The target is a DUF2604 domain-containing protein from Sphingomonas.

Target sequence: MSNSDNGHGGQDNKFEVTVSFNGINKPLEVNKNQAVQSVIPRALELFHQSGDTVGLFLGGTELQPHNSVEDSGITPGAVLILRPRQVRGG

Starting nanobody, numbered sequentially along the chain: QVQLVESGGGLVRTGGSLRLSCAASGSIFNIDSAKWYRQAPGLQREWIATIFTGGTTYYASSVEGRFTGSRENEETVYLYLNNLEPEDTAVYYCEVVDGYNFPKYWGQGTQVTVSS

Here is the predicted structure of the unmutated complex.
């Protein structure tokens, strides 16, 4: 890890994704450094939802809460789906 | 300017324990996540643990059951290393993402050396 990137955040790391819930799409701004666990509440707020029974999915795969947006493979323009957590593969 | 400082490393024998600390020297607005990594000479950096604001913690399989991450406050994070083995020898780094605009900070690391 290079010290030149230490403390770097803000606009260079932000981008827009689409969150889909029950067939309705809304935009959400995310940061590549952000943990998926902190994205989920923001996504729920878009649809006036709350609770902990939903997960966030990319391409059919439930994203791991501990991974960053970047480590999860989320790129600009990605479509993320809010839906009930998978308790088994699925 | 925020600096993270890792400390608590040292030389211990196989089976020993250490507590590593990660402390901020400036204002972090709100921790999004705190992570521990380690790197041995000639190897890629290895993720070990992630600690979230609410205390939820995730571990790599290589250390689960032996290492415990915790958070004291918004400025200090710990990693408890138990049942250490020579293969745990590495420089241990702390990485924090602030929840305000998500800047990422890391320190210079602290050396852990486990002797047989």
């Amino acid at each position: 890890m290079s010290n030149s990137d230490n403390g770097h955040g803000g606009q260079d790391n932000k981008f827009e994704v689409t969150v889909s819930f029950n067939g309705i799409n809304k935009p959400l701004e995310v940061n590549k450094n952000q943990a998926v666990q902190s994205v989920i509440p923001r996504a729920l707020e878009l649809f006036h939802q709350s609770g902990d029974t939903v997960g966030l999915f990319l391409g059919g795969t439930e994203l791991q809460p501990h991974n960053s947006v970047e480590d999860s493979g989320i790129t600009p323009g990605a479509v993320l789906i809010l839906r009930p957590r998978q308790v088994r593969g699925g | 300017q925020v600096q993270l400082v890792e400390s608590g490393g040292g030389l211990v024998r196989t089976g020993g324990s250490l507590r590593l600390s990660c402390a901020a020297s400036g204002s972090i607005f709100n921790i999004d996540s705190a992570k521990w990594y380690r790197q041995a000479p000639g190897l890629q950096r290895e993720w070990i643990a992630t600690i979230f604001t609410g205390g939820t913690t995730y571990y790599a399989s290589s250390v689960e059951g032996r290492f415990t991450g915790s958070r004291e406050n918004e400025e200090t994070v710990y990693l408890y290393l138990n049942n250490l083995e020579p293969e745990d020898t590495a420089v241990y780094y702390c990485e924090v993402v602030d929840g305000y605009n998500f800047p990422k900070y890391w320190g210079q690391g602290t050396q852990v050396t486990v002797s047989s």

All structures and effects on binding described here are computed predictions, not measurements.

## Mutant 1

What does P103A do in the binder's CDR3?

Prediction: It comes out ahead and becomes the baseline. Alanine rests against target Gly7 as proline did, while binder Asn101 loses its backbone hydrogen bond to target Asn31. These contacts do not explain the gain.

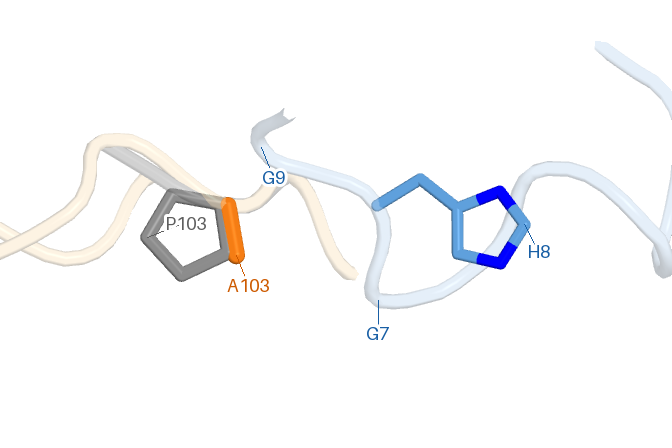
P103A beside target Gly7, His8 and Gly9, with the old side chain gray, the new one orange and target residues blue. Here and below, any dashes link polar atoms that lie close in one sampled model; the discussion ignores those that don't recur across predictions.

## Mutant 2

How does F52L+Y58A+N101D, spanning CDR2 and CDR3, fare?

Prediction: Modelled affinity increases, and all three changes are kept. Leu52 retains target Gln37, Pro65 and His66 but leaves Ala35. Ala58 reaches only His66, and binder residue 101 stays peripheral. Elsewhere, binder Lys35 gains a salt bridge to target Asp71 and binder Thr53 a backbone hydrogen bond to Gln37. These may outweigh the lost packing, though no single change can be credited.

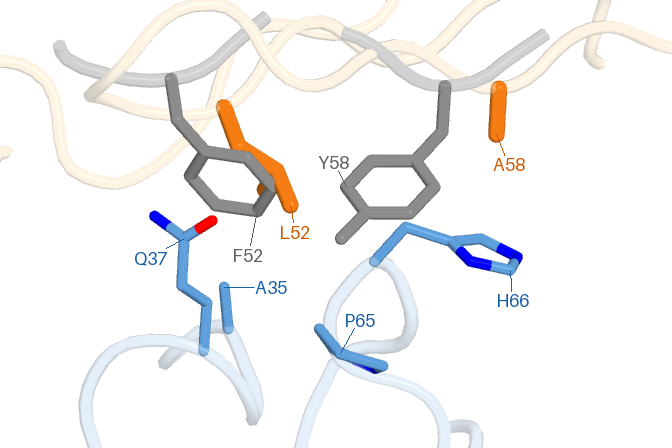
F52L+Y58A with target Ala35, Gln37, Pro65 and His66.

## Mutant 3

What follows from S33R in CDR1?

Prediction: It underperforms badly in silico. Serine only grazes target Ala35, whereas arginine packs against it and hydrogen-bonds to the backbone of target Asn33. The added contacts leave the setback unexplained.

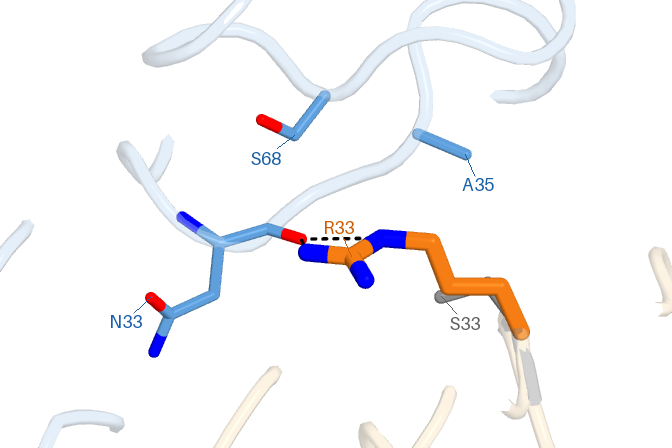
S33R near target Asn33, Ala35 and Ser68.

## Mutant 4

Does shortening a CDR2 side chain with L52V matter?

Prediction: Expected affinity is about the same, so leucine stays. Valine holds target Gln37 and His66 but loses Pro65, and the backbone hydrogen bond to Gln37 passes from binder Thr53 to Gly54. Reaching Pro65 from here seems dispensable.

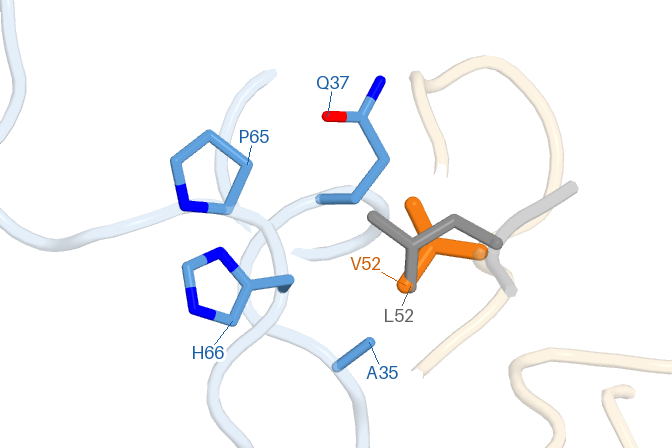
L52V with target Ala35, Gln37, Pro65 and His66.

## Mutant 5

What happens when A58Y restores the CDR2 tyrosine?

Prediction: The two designs are about level in silico, and alanine remains. Either residue touches target His66. Binder Trp47 also regains contact with that histidine, without evident benefit.

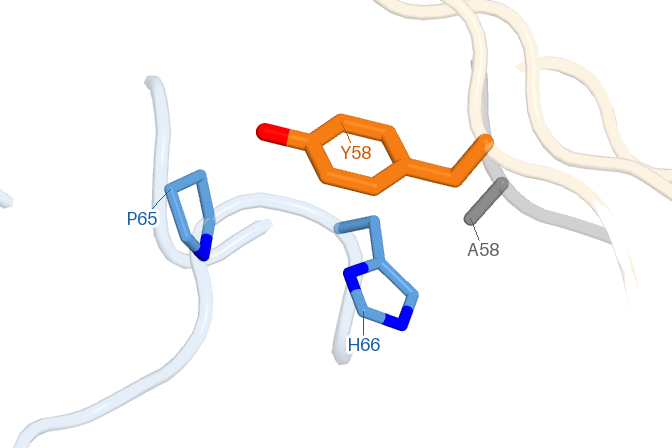
A58Y beside target Pro65 and His66.

## Mutant 6

And if A103P returns proline to CDR3?

Prediction: Computed affinity hardly moves, and the baseline keeps Ala103. Contact with target Gly7 persists. Binder Asp101 gains hydrogen bonds to target Gly10, while binder Lys104 loses one to target His8. Alanine's earlier advantage apparently depends on the surrounding sequence.

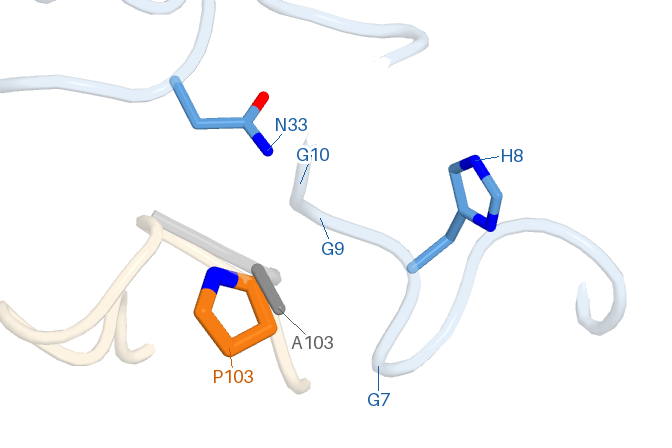
A103P with target Gly7 through Gly10 and Asn33.

## Mutant 7

What is the effect of D32G in CDR1?

Prediction: This change is expected to reduce affinity. Aspartate hydrogen-bonds to target Ser38 and the backbone of Ala35, while glycine makes no lasting contact. Binder Leu52 and Trp106 also lose some packing. The carboxylate, a good hydrogen-bond acceptor, probably helps anchor the loop.

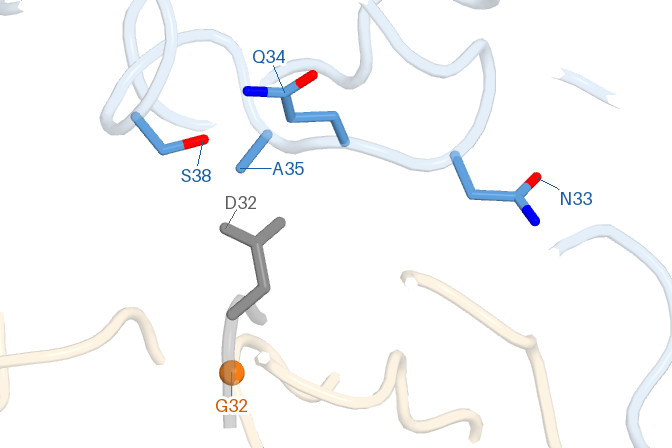
D32G near target Asn33, Gln34, Ala35 and Ser38.

## Mutant 8

How does CDR3 respond to F102L+K104S+Y105Q?

Prediction: The mutant falls far behind in the model, with no reliable placement on the target. In the baseline, Phe102 lies against target Asn31 and Gln34, Lys104 against Met1 and Asn33, and Tyr105 against Gly7. Shrinking all three may remove too much packing surface, but their effects cannot be separated here.

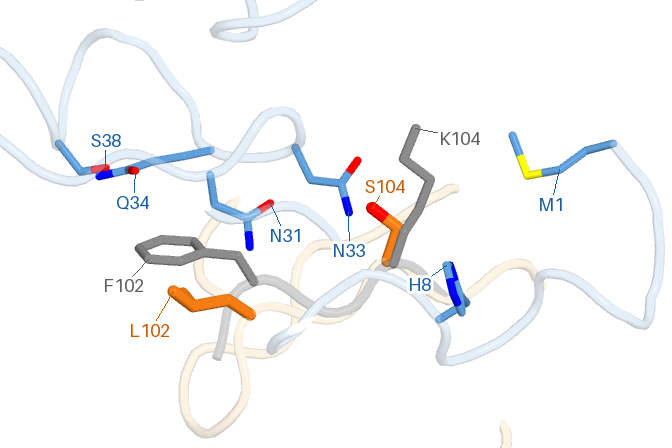
F102L+K104S laid onto the earlier design's pose, with target Met1, His8, Asn31, Asn33 and Gln34.

## Mutant 9

Where does D32E+S33N+Y105F, in CDR1 and CDR3, land?

Prediction: It comes out behind. Glu32 preserves aspartate's hydrogen bonds, the binder's new Asn33 bonds to the backbone of target Asn33, and Phe105 touches target Asn6 as well as Gly7. The contacts offer no clear cause. S33R forms the same backbone bond and also trails, which casts some suspicion on replacing binder Ser33.

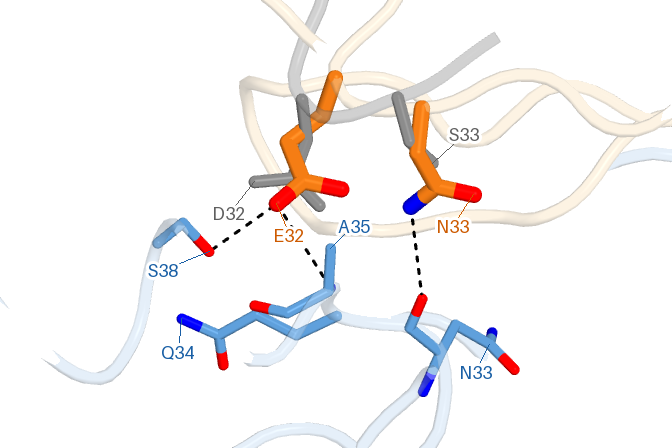
D32E+S33N with target Asn33, Gln34, Ala35 and Ser38.

## Mutant 10

What does V97W bring to CDR3?

Prediction: Modelled affinity decreases sharply, and the binder's position becomes uncertain. Valine sits against target Asn33, where the much larger indole ring may not fit.

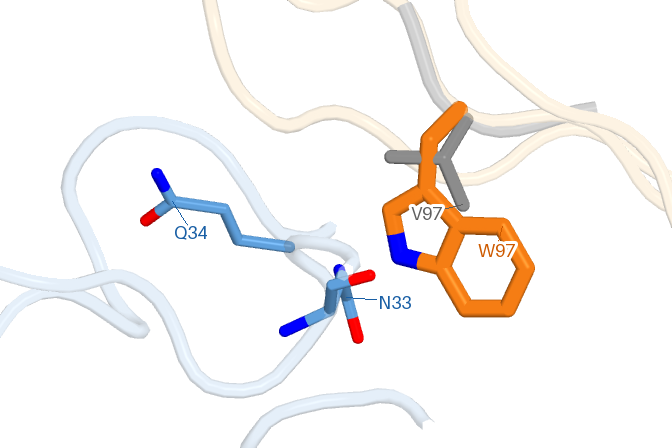
V97W laid onto the earlier design's pose, beside target Asn33 and Gln34.

## Mutant 11

What about T50N+T53S+V97L, across CDR2 and CDR3?

Prediction: It underperforms by a wide margin in silico and yields no trustworthy complex. In the baseline, Thr50 meets target His66, the Thr53 backbone bonds to Gln37, and Val97 meets Asn33. Each change removes a beta-branched side chain, so local shape may matter, though none is isolated.

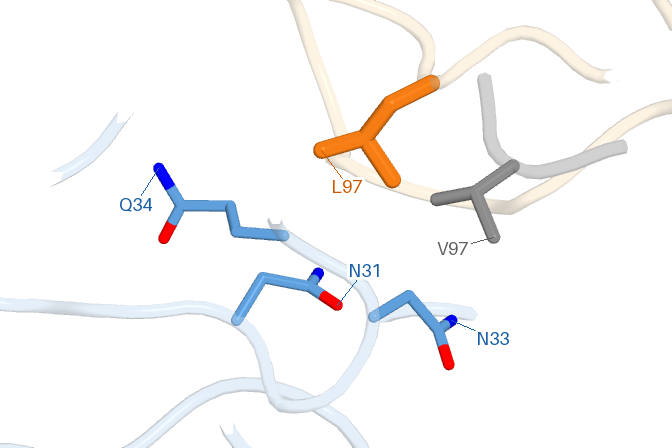
V97L near target Asn31, Asn33 and Gln34.

## Mutant 12

How does K104H in CDR3 compare with the baseline?

Prediction: A large loss of affinity is expected. Histidine keeps the backbone hydrogen bonds to target Gly7 and His8 but loses lysine's packing against Met1 and Asn33. Binder Trp106 also parts from target Ser2, Asp5 and Asn6. Lysine's long, flexible chain may span a gap that the shorter ring cannot.

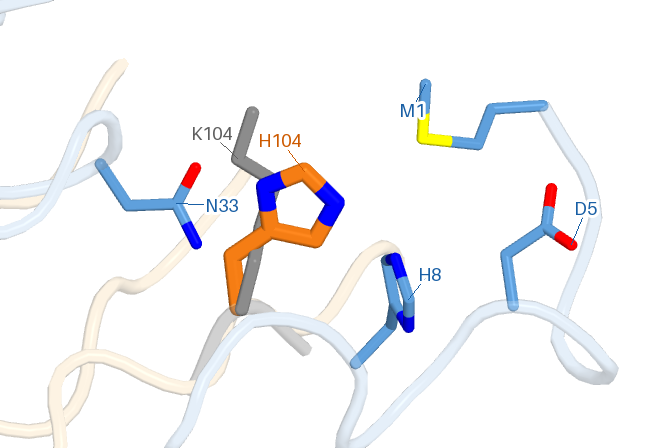
K104H with target Met1, Asp5, His8 and Asn33.

## Mutant 13

What comes of K35W+L52V+A58Y in CDR1 and CDR2?

Prediction: It outperforms the baseline in silico and replaces it. Binder position 35 trades its salt bridge with target Asp71 for tryptophan packing against target Ala35 and Ser68, plus a hydrogen bond to the His66 backbone. Val52 now touches target Gln37 and Ser38, while Tyr58 hydrogen-bonds to Gln37 and covers it along with Pro65 and His66. Binder Asp32 and Thr53 each lose a hydrogen bond.

L52V and A58Y are each neutral alone, which suggests that the gain comes from tryptophan, with its broad ring and donor NH, or from the combination.

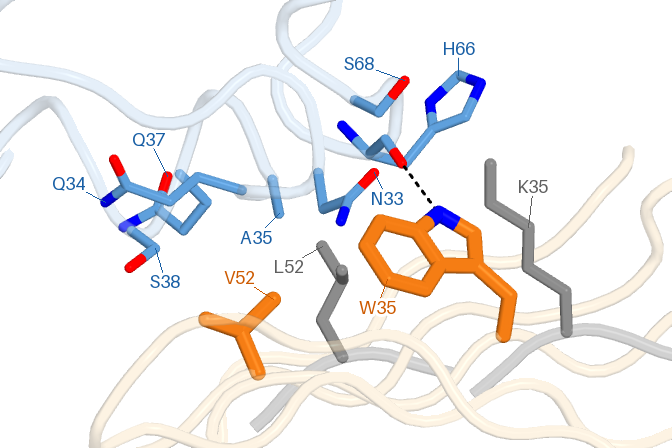
K35W+L52V with target Ala35, Gln37, Ser38, His66 and Ser68.

## Mutant 14

How does V52L+Y58S+A103E play out in CDR2 and CDR3?

Prediction: Computed affinity drops steeply, and no dependable binding arrangement emerges. Serine is probably too short to replace Tyr58 against target Gln37, Pro65 and His66. Glutamate brings charge to where alanine meets target Gly7, and leucine adds bulk where valine meets Gln37 and Ser38. Any of these could contribute.

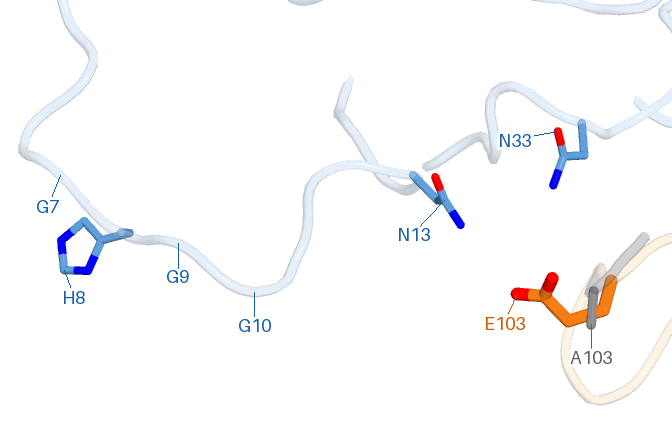
A103E beside target Gly7 through Gly10, Asn13 and Asn33.

## Mutant 15

What does F102L in CDR3 do on its own?

Prediction: It finishes far behind in the model. Leucine retains the packing against target Asn31 and Gln34 and the backbone hydrogen bond to Asn33. However, binder Asp32 and Tyr58 lose their hydrogen bonds to target Ser38 and Gln37, respectively. The flat aromatic ring may help seat the whole binder, and its loss could also contribute to the outcome of mutant 8.

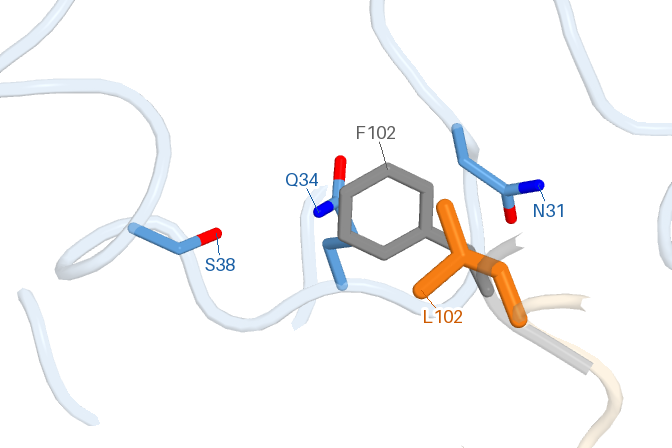
F102L with target Asn31, Gln34 and Ser38.

## Mutant 16

What results from T56F in CDR2?

Prediction: The change is expected to enhance affinity and joins the baseline. Both residues lie against target Gln37, so no new partner explains the gain. The phenyl ring may simply cover the glutamine more fully.

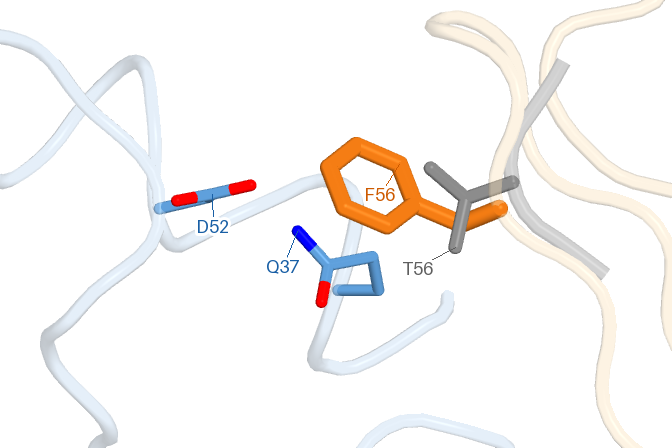
T56F near target Gln37 and Asp52.

## The resulting design

Mutant 16 is the best overall, far ahead of the start in the prediction and with a confidently modelled interface. It carries K35W+F52V+T56F+N101D+P103A, with the original Tyr58 restored.

Final sequence: QVQLVESGGGLVRTGGSLRLSCAASGSIFNIDSAWWYRQAPGLQREWIATIVTGGFTYYASSVEGRFTGSRENEETVYLYLNNLEPEDTAVYYCEVVDGYDFAKYWGQGTQVTVSS

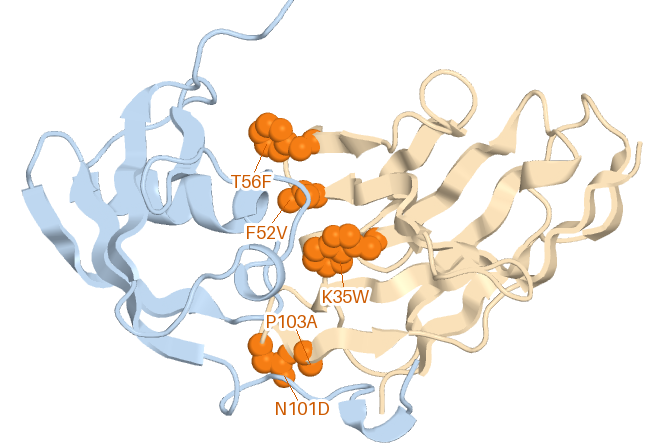
The final complex, with the target pale blue, the binder pale orange and side chains that differ from the start as orange spheres.

## What does this target want from a binder?

Around target Ala35, Gln37, Pro65, His66 and Ser68, the predictions favor aromatic surfaces, some able to hydrogen-bond: binder Trp35, Phe56 and Tyr58, alongside a compact Val52. They also favor an acceptor at binder position 32, where aspartate engages target Ser38.

Against target Asn31, Asn33 and Gln34, the preferred binder residues are a small Val97, an aromatic Phe102 and a long Lys104. The Lys104 backbone, Tyr105 and framework Trp106 hold the target's N-terminal stretch, and binder position 103 tolerates alanine or proline.

The predictions argue against glycine at binder position 32, arginine at 33, tryptophan at 97, leucine at 102 and histidine at 104. Extra contacts alone are a poor guide, since both mutants that enlarge binder Ser33 add a hydrogen bond yet lose predicted affinity.